# Mutating a minibinder against a spider RNase H domain

The surface this binder covers combines a stretch of β-strand, the end of a helix and neighbouring loops, with aromatic, aliphatic and charged side chains. It belongs to an RNase H type-1 domain-containing protein from the spider Araneus ventricosus. All structures and binding effects here come from evaluating computer-generated models, and none has been measured.

Target sequence: MHSQWHTITYDKRKPSKEEIEIYTDGSKINDQVGAAIVVFYYNAEIYSRTIRLSDFATVYQAEVTGIQMALEFISTIGPWNKINLYTDSLSVLEALNIFKTSKQEILAIKNDILKMSKEKSITLHWIPAHTGIQGNETADSYAKKATKRPNIEKIPKKSFKQ

Starting binder, 74 residues: MEFDIEDEAELLRIFFQSPDDLSPGDFIAIVDERFGGNKELLVAFAESVLDYPEGAYPPSMRRKARIVLRHYKQ

Predicted starting complex, target first:
Amino acid sequence: MHSQWHTITYDKRKPSKEEIEIYTDGSKINDQVGAAIVVFYYNAEIYSRTIRLSDFATVYQAEVTGIQMALEFISTIGPWNKINLYTDSLSVLEALNIFKTSKQEILAIKNDILKMSKEKSITLHWIPAHTGIQGNETADSYAKKATKRPNIEKIPKKSFKQ
Amino acid sequence: MEFDIEDEAELLRIFFQSPDDLSPGDFIAIVDERFGGNKELLVAFAESVLDYPEGAYPPSMRRKARIVLRHYKQ
Repeated sequence: MHSQWHTITYDKRKPSKEEIEIYTDGSKINDQVGAAIVVFYYNAEIYSRTIRLSDFATVYQAEVTGIQMALEFISTIGPWNKINLYTDSLSVLEALNIFKTSKQEILAIKNDILKMSKEKSITLHWIPAHTGIQGNETADSYAKKATKRPNIEKIPKKSFKQ
Repeated sequence: MEFDIEDEAELLRIFFQSPDDLSPGDFIAIVDERFGGNKELLVAFAESVLDYPEGAYPPSMRRKARIVLRHYKQ
């Protein structure tokens, strides 16, 4: 059963004072894994975060971590009630559309989005990779840099079970 | 107060991206370099950050707002 998420081909969007744009990406280079988010307000980068993950993590797990970092940012920032969250990972978006998921990290993300949607409008967008979309290319660059960070951070939350 | 969007974005960037452990003087130096000529804007922005309830902005941003007010609102 499909949910309310839609795959949307990216078009140029006019900035809005009421909206914030968050791009996420994960990268694995030479068995080193990183993830990043980049936050834009009115076409200006206002925040970014990177994380170095375990060498045993997959690219998919890095992409999921990017979504988790984005949700953490959204949960601590209240001035914007309209959030657009972008990923080039069809695998993550399809996982989020599965009605009954066995993956605890996906279930946790869905529950967080549902909880936040009581107060915020969160829209997930698919965007194509490597097509000149500034936010996605910035997140890609930051995720690649994250693979070279010296300290591996743990995947958040002990509540995850598979 | 309505902010010019480019000024607001740059102030948000400075507040979010400046290291959280900067001394008050070092943080003021960063802010002053870009916005020192417009202390009314700085005061208004810092007040807008603090007008939100605790939890809306990270504690570090609220601290930075208080530093700005202490320095420029005299």

The binder lays its first helix along the target's strand, around Tyr41, Ile46 and Tyr47, while a later binder loop meets target residues Ile77 to Pro79. Each candidate is made from the current lead, initially the starting binder, and compared with it.

## Q17M

Q17M is predicted to strengthen binding, and this candidate becomes the current lead. In the binder's first helix, both the old glutamine and the new methionine lie against target Tyr47. With the partner unchanged, the likely explanation is that a flexible, nonpolar side chain suits the aromatic ring better than an amide does.

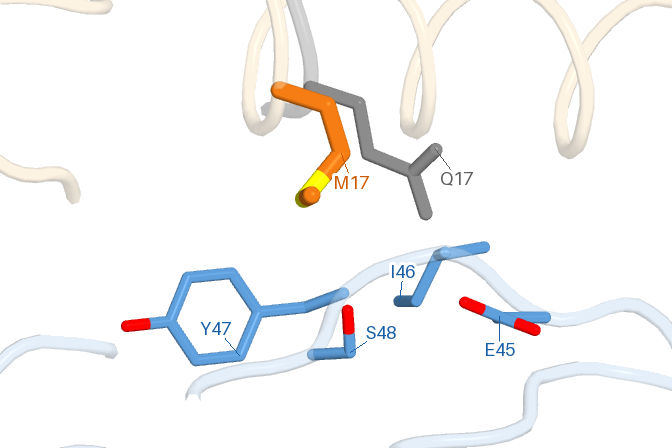
Q17M near target Glu45, Ile46, Tyr47 and Ser48, with the old side chain gray, the new one orange and target residues blue. Each close-up shows one of several predicted models, with close polar atoms joined by dashes; the description keeps to bonds found in a majority of the models.

## F16L and Y57W

Together, F16L and Y57W are expected to help, and both are carried forward. In the first helix, Phe16 touches target Ile46, Tyr47, Phe73 and Trp80; leucine keeps Ile46 and Tyr47 and trades the others for Ile77. In the binder's loop, Tyr57 reaches only target Pro79, whereas tryptophan spreads across Ile77, Gly78, Pro79 and Trp80. That broader cover could explain the gain, but neither mutation is tested alone.

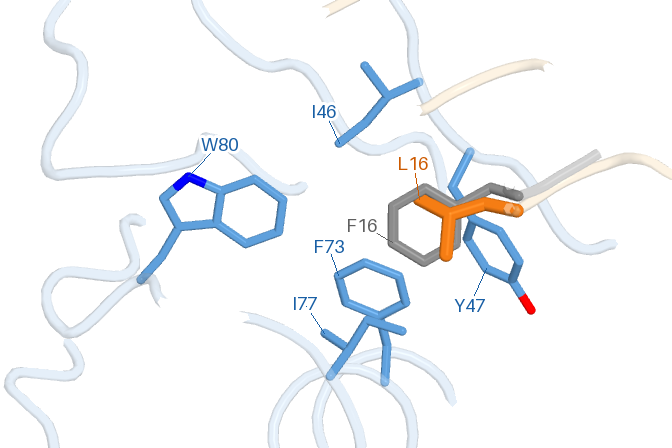
F16L beside target Ile46, Tyr47, Phe73, Ile77 and Trp80.

## M61Y

With M61Y, the binder is predicted to bind far worse, so the current lead stays. Neither methionine nor tyrosine at this site in the fourth helix holds a consistent contact with the target. The contacts do not explain the loss, though a bulky ring might disturb the binder's own packing.

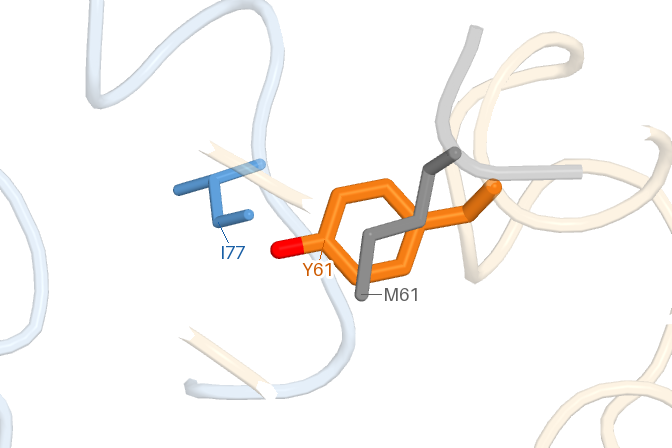
M61Y with target Ile77 nearby.

## K39P

K39P leaves predicted binding about the same and is not kept. This position in the binder's third helix makes no lasting contact with the target as either lysine or proline, which fits the lack of effect.

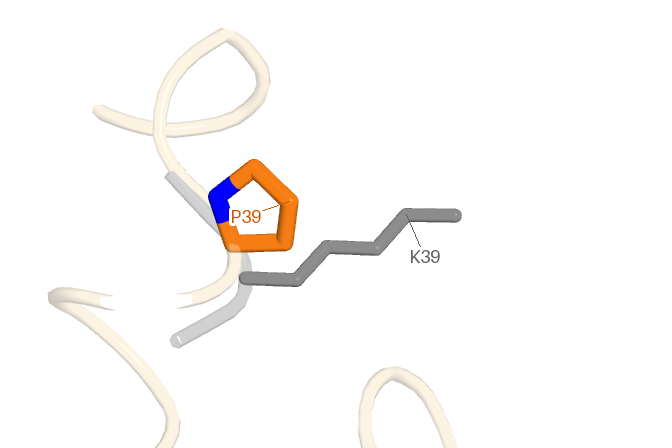
K39P, with no target residue close enough to be drawn.

## E2Q and W57H

The pairing of E2Q and W57H is expected to hurt badly and is set aside. In the current lead, Glu2 only grazes target Lys17, while Trp57 covers target Ile77 through Trp80. The candidate cannot be placed reliably on the target, so its contacts are unknown. Histidine's smaller, more polar ring is the likelier culprit, although the effects cannot be separated.

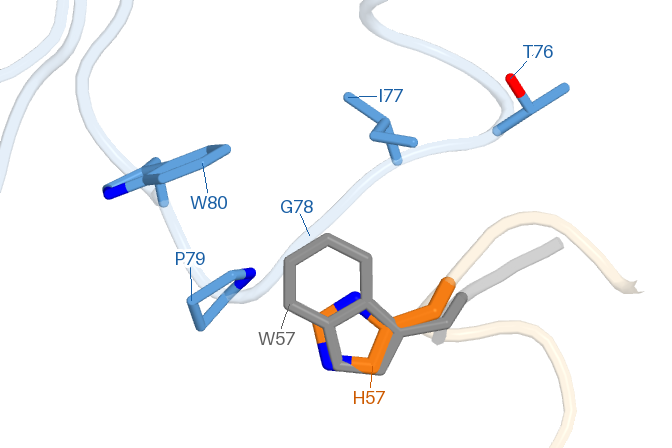
W57H overlaid on the current lead's pose, near target Thr76, Ile77, Gly78, Pro79 and Trp80.

## L12F

L12F is predicted to weaken binding sharply and is dropped. From the first helix, Leu12 nestles among target Tyr41, Ile46 and Trp80; with phenylalanine, no dependable bound arrangement emerges. Both residues are hydrophobic, so the problem is probably shape: a rigid ring may not fit where a branched chain does.

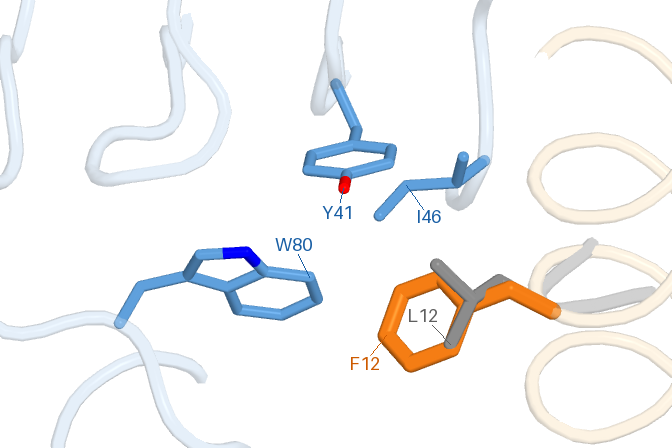
L12F overlaid on the current lead's pose, among target Tyr41, Ile46 and Trp80.

## E2K and I5E

A candidate carrying E2K and I5E is predicted to bind worse, and neither is kept. Binder position 2 loses its faint contact with target Lys17. In the first helix, Ile5 rests against target Lys17 and Tyr42, but glutamate retains only Tyr42.

Elsewhere, binder Arg13 gains a hydrogen bond to the backbone of target Glu45, while binder Glu8 loses its hydrogen bond to target Tyr41 and binder Trp57 loses touch with target Gly78. The interface seems to shift, and either mutation could be responsible.

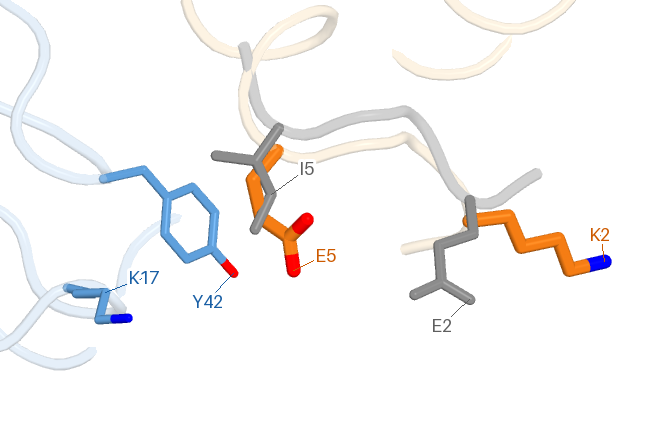
I5E and E2K near target Lys17 and Tyr42.

## E8P

E8P is expected to hurt severely, leaving the current lead in place. Binder Glu8 lies against target Tyr41 and hydrogen-bonds to it, and the proline candidate has no trustworthy placement. Proline removes the carboxylate and also tends to disrupt helices, so either effect could be at work.

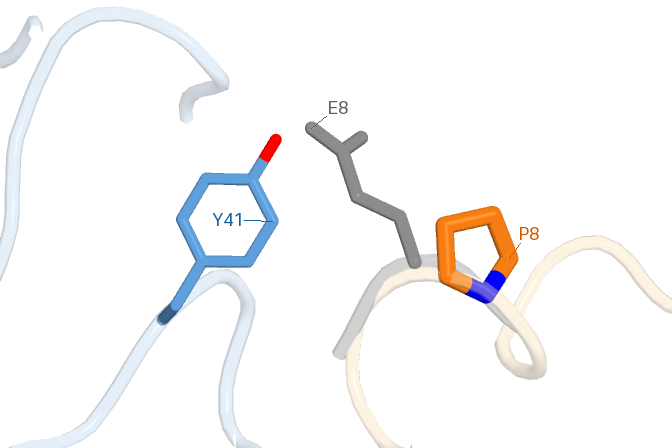
E8P overlaid on the current lead's pose, beside target Tyr41.

## I5F and E8Y

Combining I5F with E8Y is predicted to weaken binding greatly, and the pair is discarded. The original Ile5 meets target Lys17 and Tyr42, and Glu8 bonds to target Tyr41. With both replaced, the model of the complex becomes unreliable. The rings may crowd this end of the helix, or tyrosine may be a poor substitute for the carboxylate.

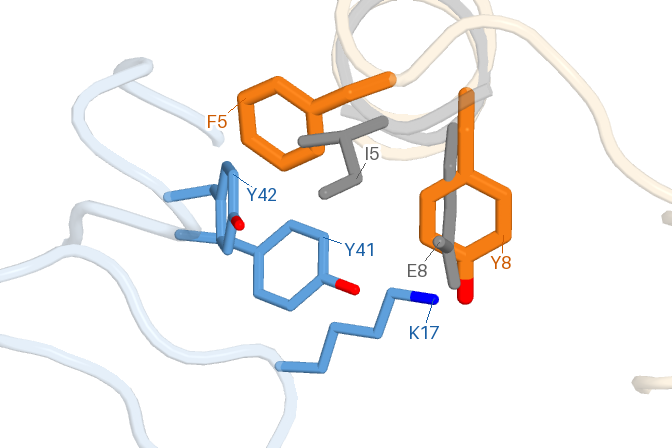
I5F and E8Y overlaid on the current lead's pose, near target Lys17, Tyr41 and Tyr42.

## A56I

The A56I candidate is predicted to bind better and takes over as the current lead. In the binder's loop, Ala56 makes a backbone-to-backbone hydrogen bond with target Gly78. Isoleucine preserves that bond and adds packing against target Gly78 and Pro79. The extra nonpolar contact plausibly outweighs a loss elsewhere, between binder Leu16 and target Ile46.

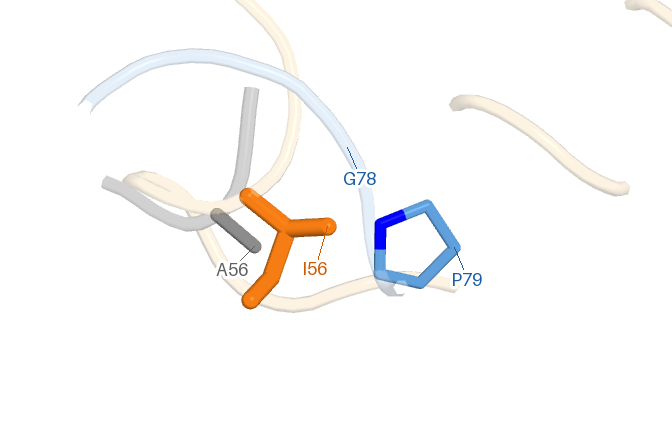
A56I beside target Gly78 and Pro79.

## I30T

I30T is expected to make little difference and is not adopted. Neither side chain at this site in the second helix engages the target consistently. A salt bridge appears between binder Glu2 and target Lys17, but a new contact in a model need not bring a predicted gain.

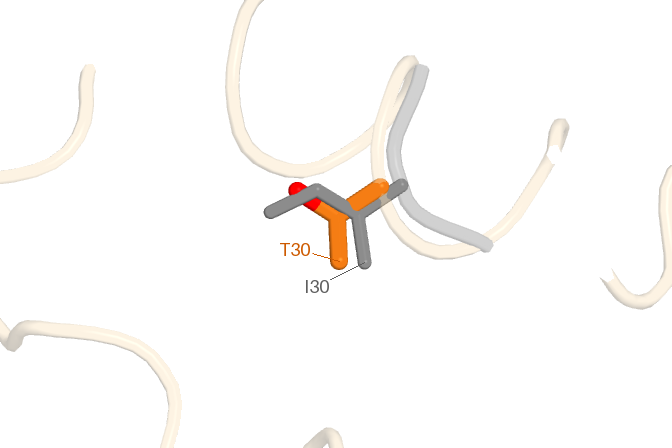
I30T, with no target residue near enough to be shown.

## E8V and G55L

With E8V and G55L, predicted binding is much weaker, so both are rejected. In the current lead, Glu8 forms a salt bridge with target Lys17 as well as its hydrogen bond to Tyr41, and loop residue Gly55 just brushes target Thr76. The candidate's position on the target is uncertain. Valine can make neither polar interaction, but replacing glycine might also strain the loop.

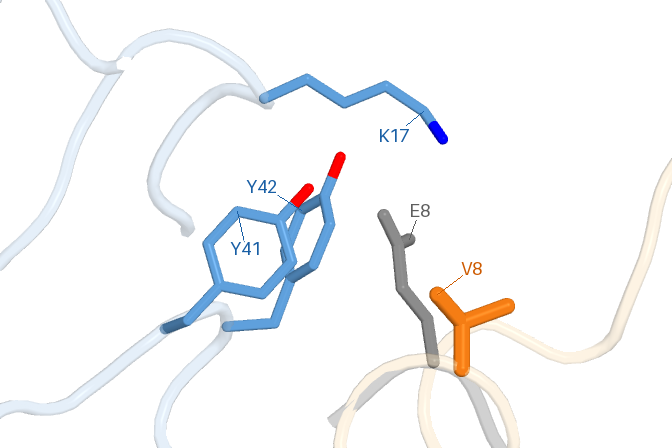
E8V overlaid on the current lead's pose, near target Lys17, Tyr41 and Tyr42.

## F3M and E8L

F3M plus E8L is predicted to bind far worse and goes no further. Phe3, near the binder's N-terminus, has only a marginal contact with target Lys17, whereas Glu8 bonds to both Lys17 and Tyr41. No convincing complex is obtained. Every candidate lacking Glu8 fares badly, which points to its carboxylate, although only the proline substitution is tested alone.

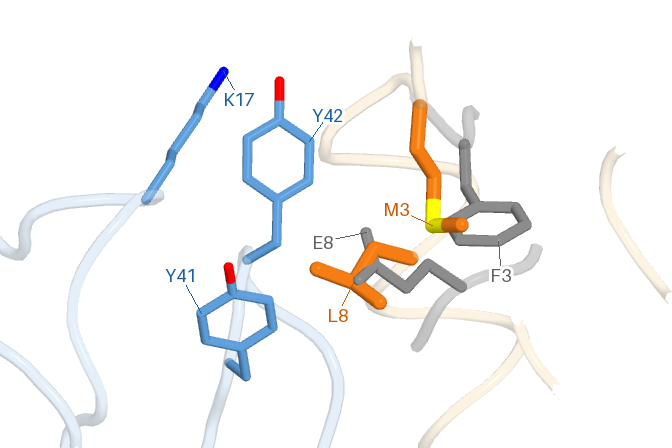
E8L and F3M near target Lys17, Tyr41 and Tyr42.

## W57N

W57N is expected to hurt greatly, so the tryptophan stays. Its broad ring spans target Ile77 through Trp80, while the asparagine candidate finds no reliable placement. This single mutation supports the suspicion raised by histidine: the patch appears to need a large, mostly nonpolar side chain.

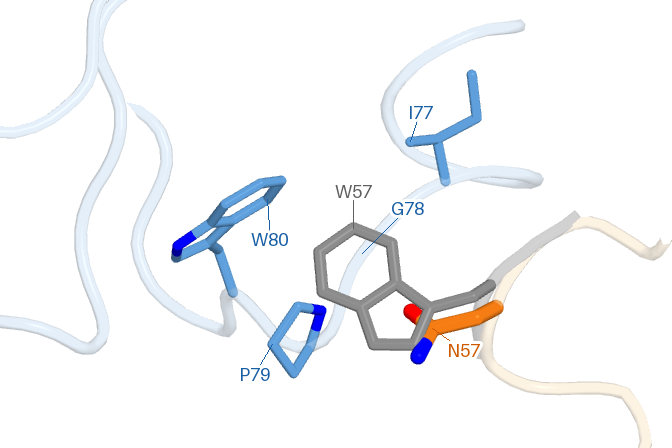
W57N overlaid on the current lead's pose, near target Ile77, Gly78, Pro79 and Trp80.

## Y52R

For Y52R, the prediction is much weaker binding, and the current lead stands. Binder loop residue Tyr52 leans on target Pro79; with arginine, the bound arrangement is unresolved. Aromatic rings pair well with proline, and a flexible, charged chain probably cannot offer the same support.

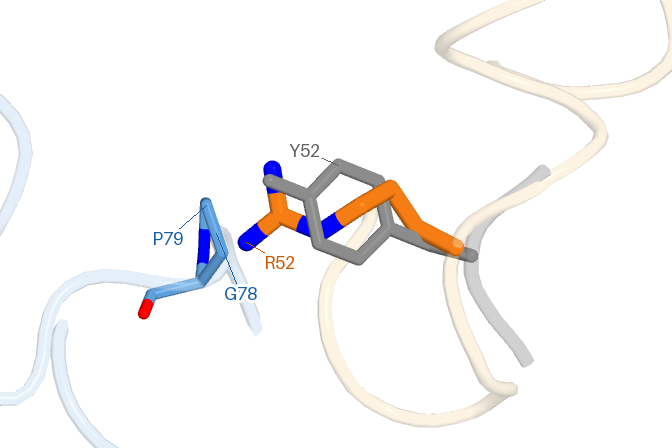
Y52R overlaid on the current lead's pose, beside target Gly78 and Pro79.

## R13I

R13I is predicted to weaken binding drastically and is not retained. From the first helix, Arg13 lies along target Glu45 and Ile46 and forms a salt bridge with Glu45. The isoleucine candidate yields no credible complex, perhaps because it lacks both the reach and the positive charge.

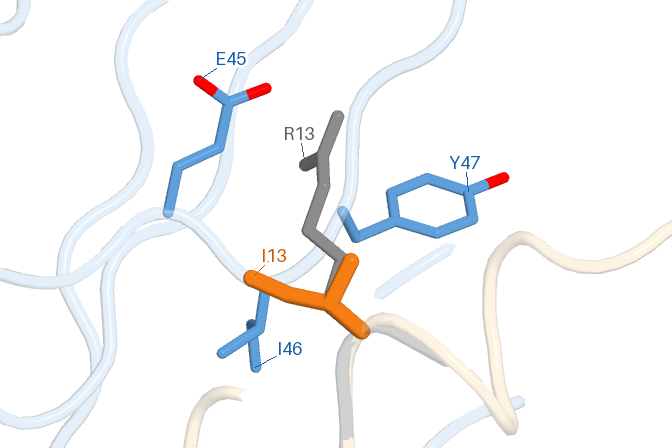
R13I overlaid on the current lead's pose, near target Glu45, Ile46 and Tyr47.

## The resulting design

The best design carries F16L, Q17M, A56I and Y57W. It is predicted to bind far better than the starting binder, and its interface is modelled with confidence.

Final sequence: MEFDIEDEAELLRIFLMSPDDLSPGDFIAIVDERFGGNKELLVAFAESVLDYPEGIWPPSMRRKARIVLRHYKQ

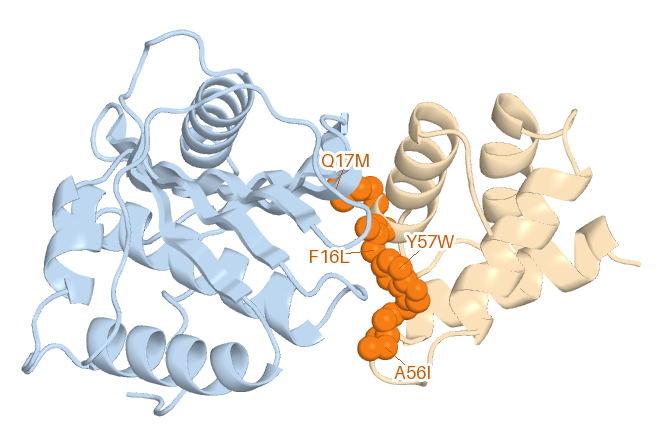
The whole final complex, with the target pale blue, the binder pale orange and side chains that differ from the start as orange spheres.

## What this target wants from a binder

Along the binder's first helix, the predictions favor a mix of charged and nonpolar side chains. Glu8 pairs with target Lys17 and Tyr41, and Arg13 with target Glu45. Leu12 fits against target Tyr41 and Ile46, and Met17 against Tyr47 and Ser48. Ile5 meets target Tyr42 and Leu16 meets Tyr47 and Ile77, though these two positions are only tested in pairs of mutations.

In the binder's loop, the predictions favor generous nonpolar cover of target Ile77 through Trp80: an aromatic Tyr52, a branched Ile56 that keeps its backbone hydrogen bond, and a broad Trp57, with Pro58 also touching target Ile77.

They argue against removing the charges at binder positions 8 and 13, placing phenylalanine at 12 or arginine at 52, and shrinking 57 to a polar residue. Away from the interface, the mutations at 30 and 39 offer no predicted gain, and tyrosine at 61 is expected to be costly even without a steady contact.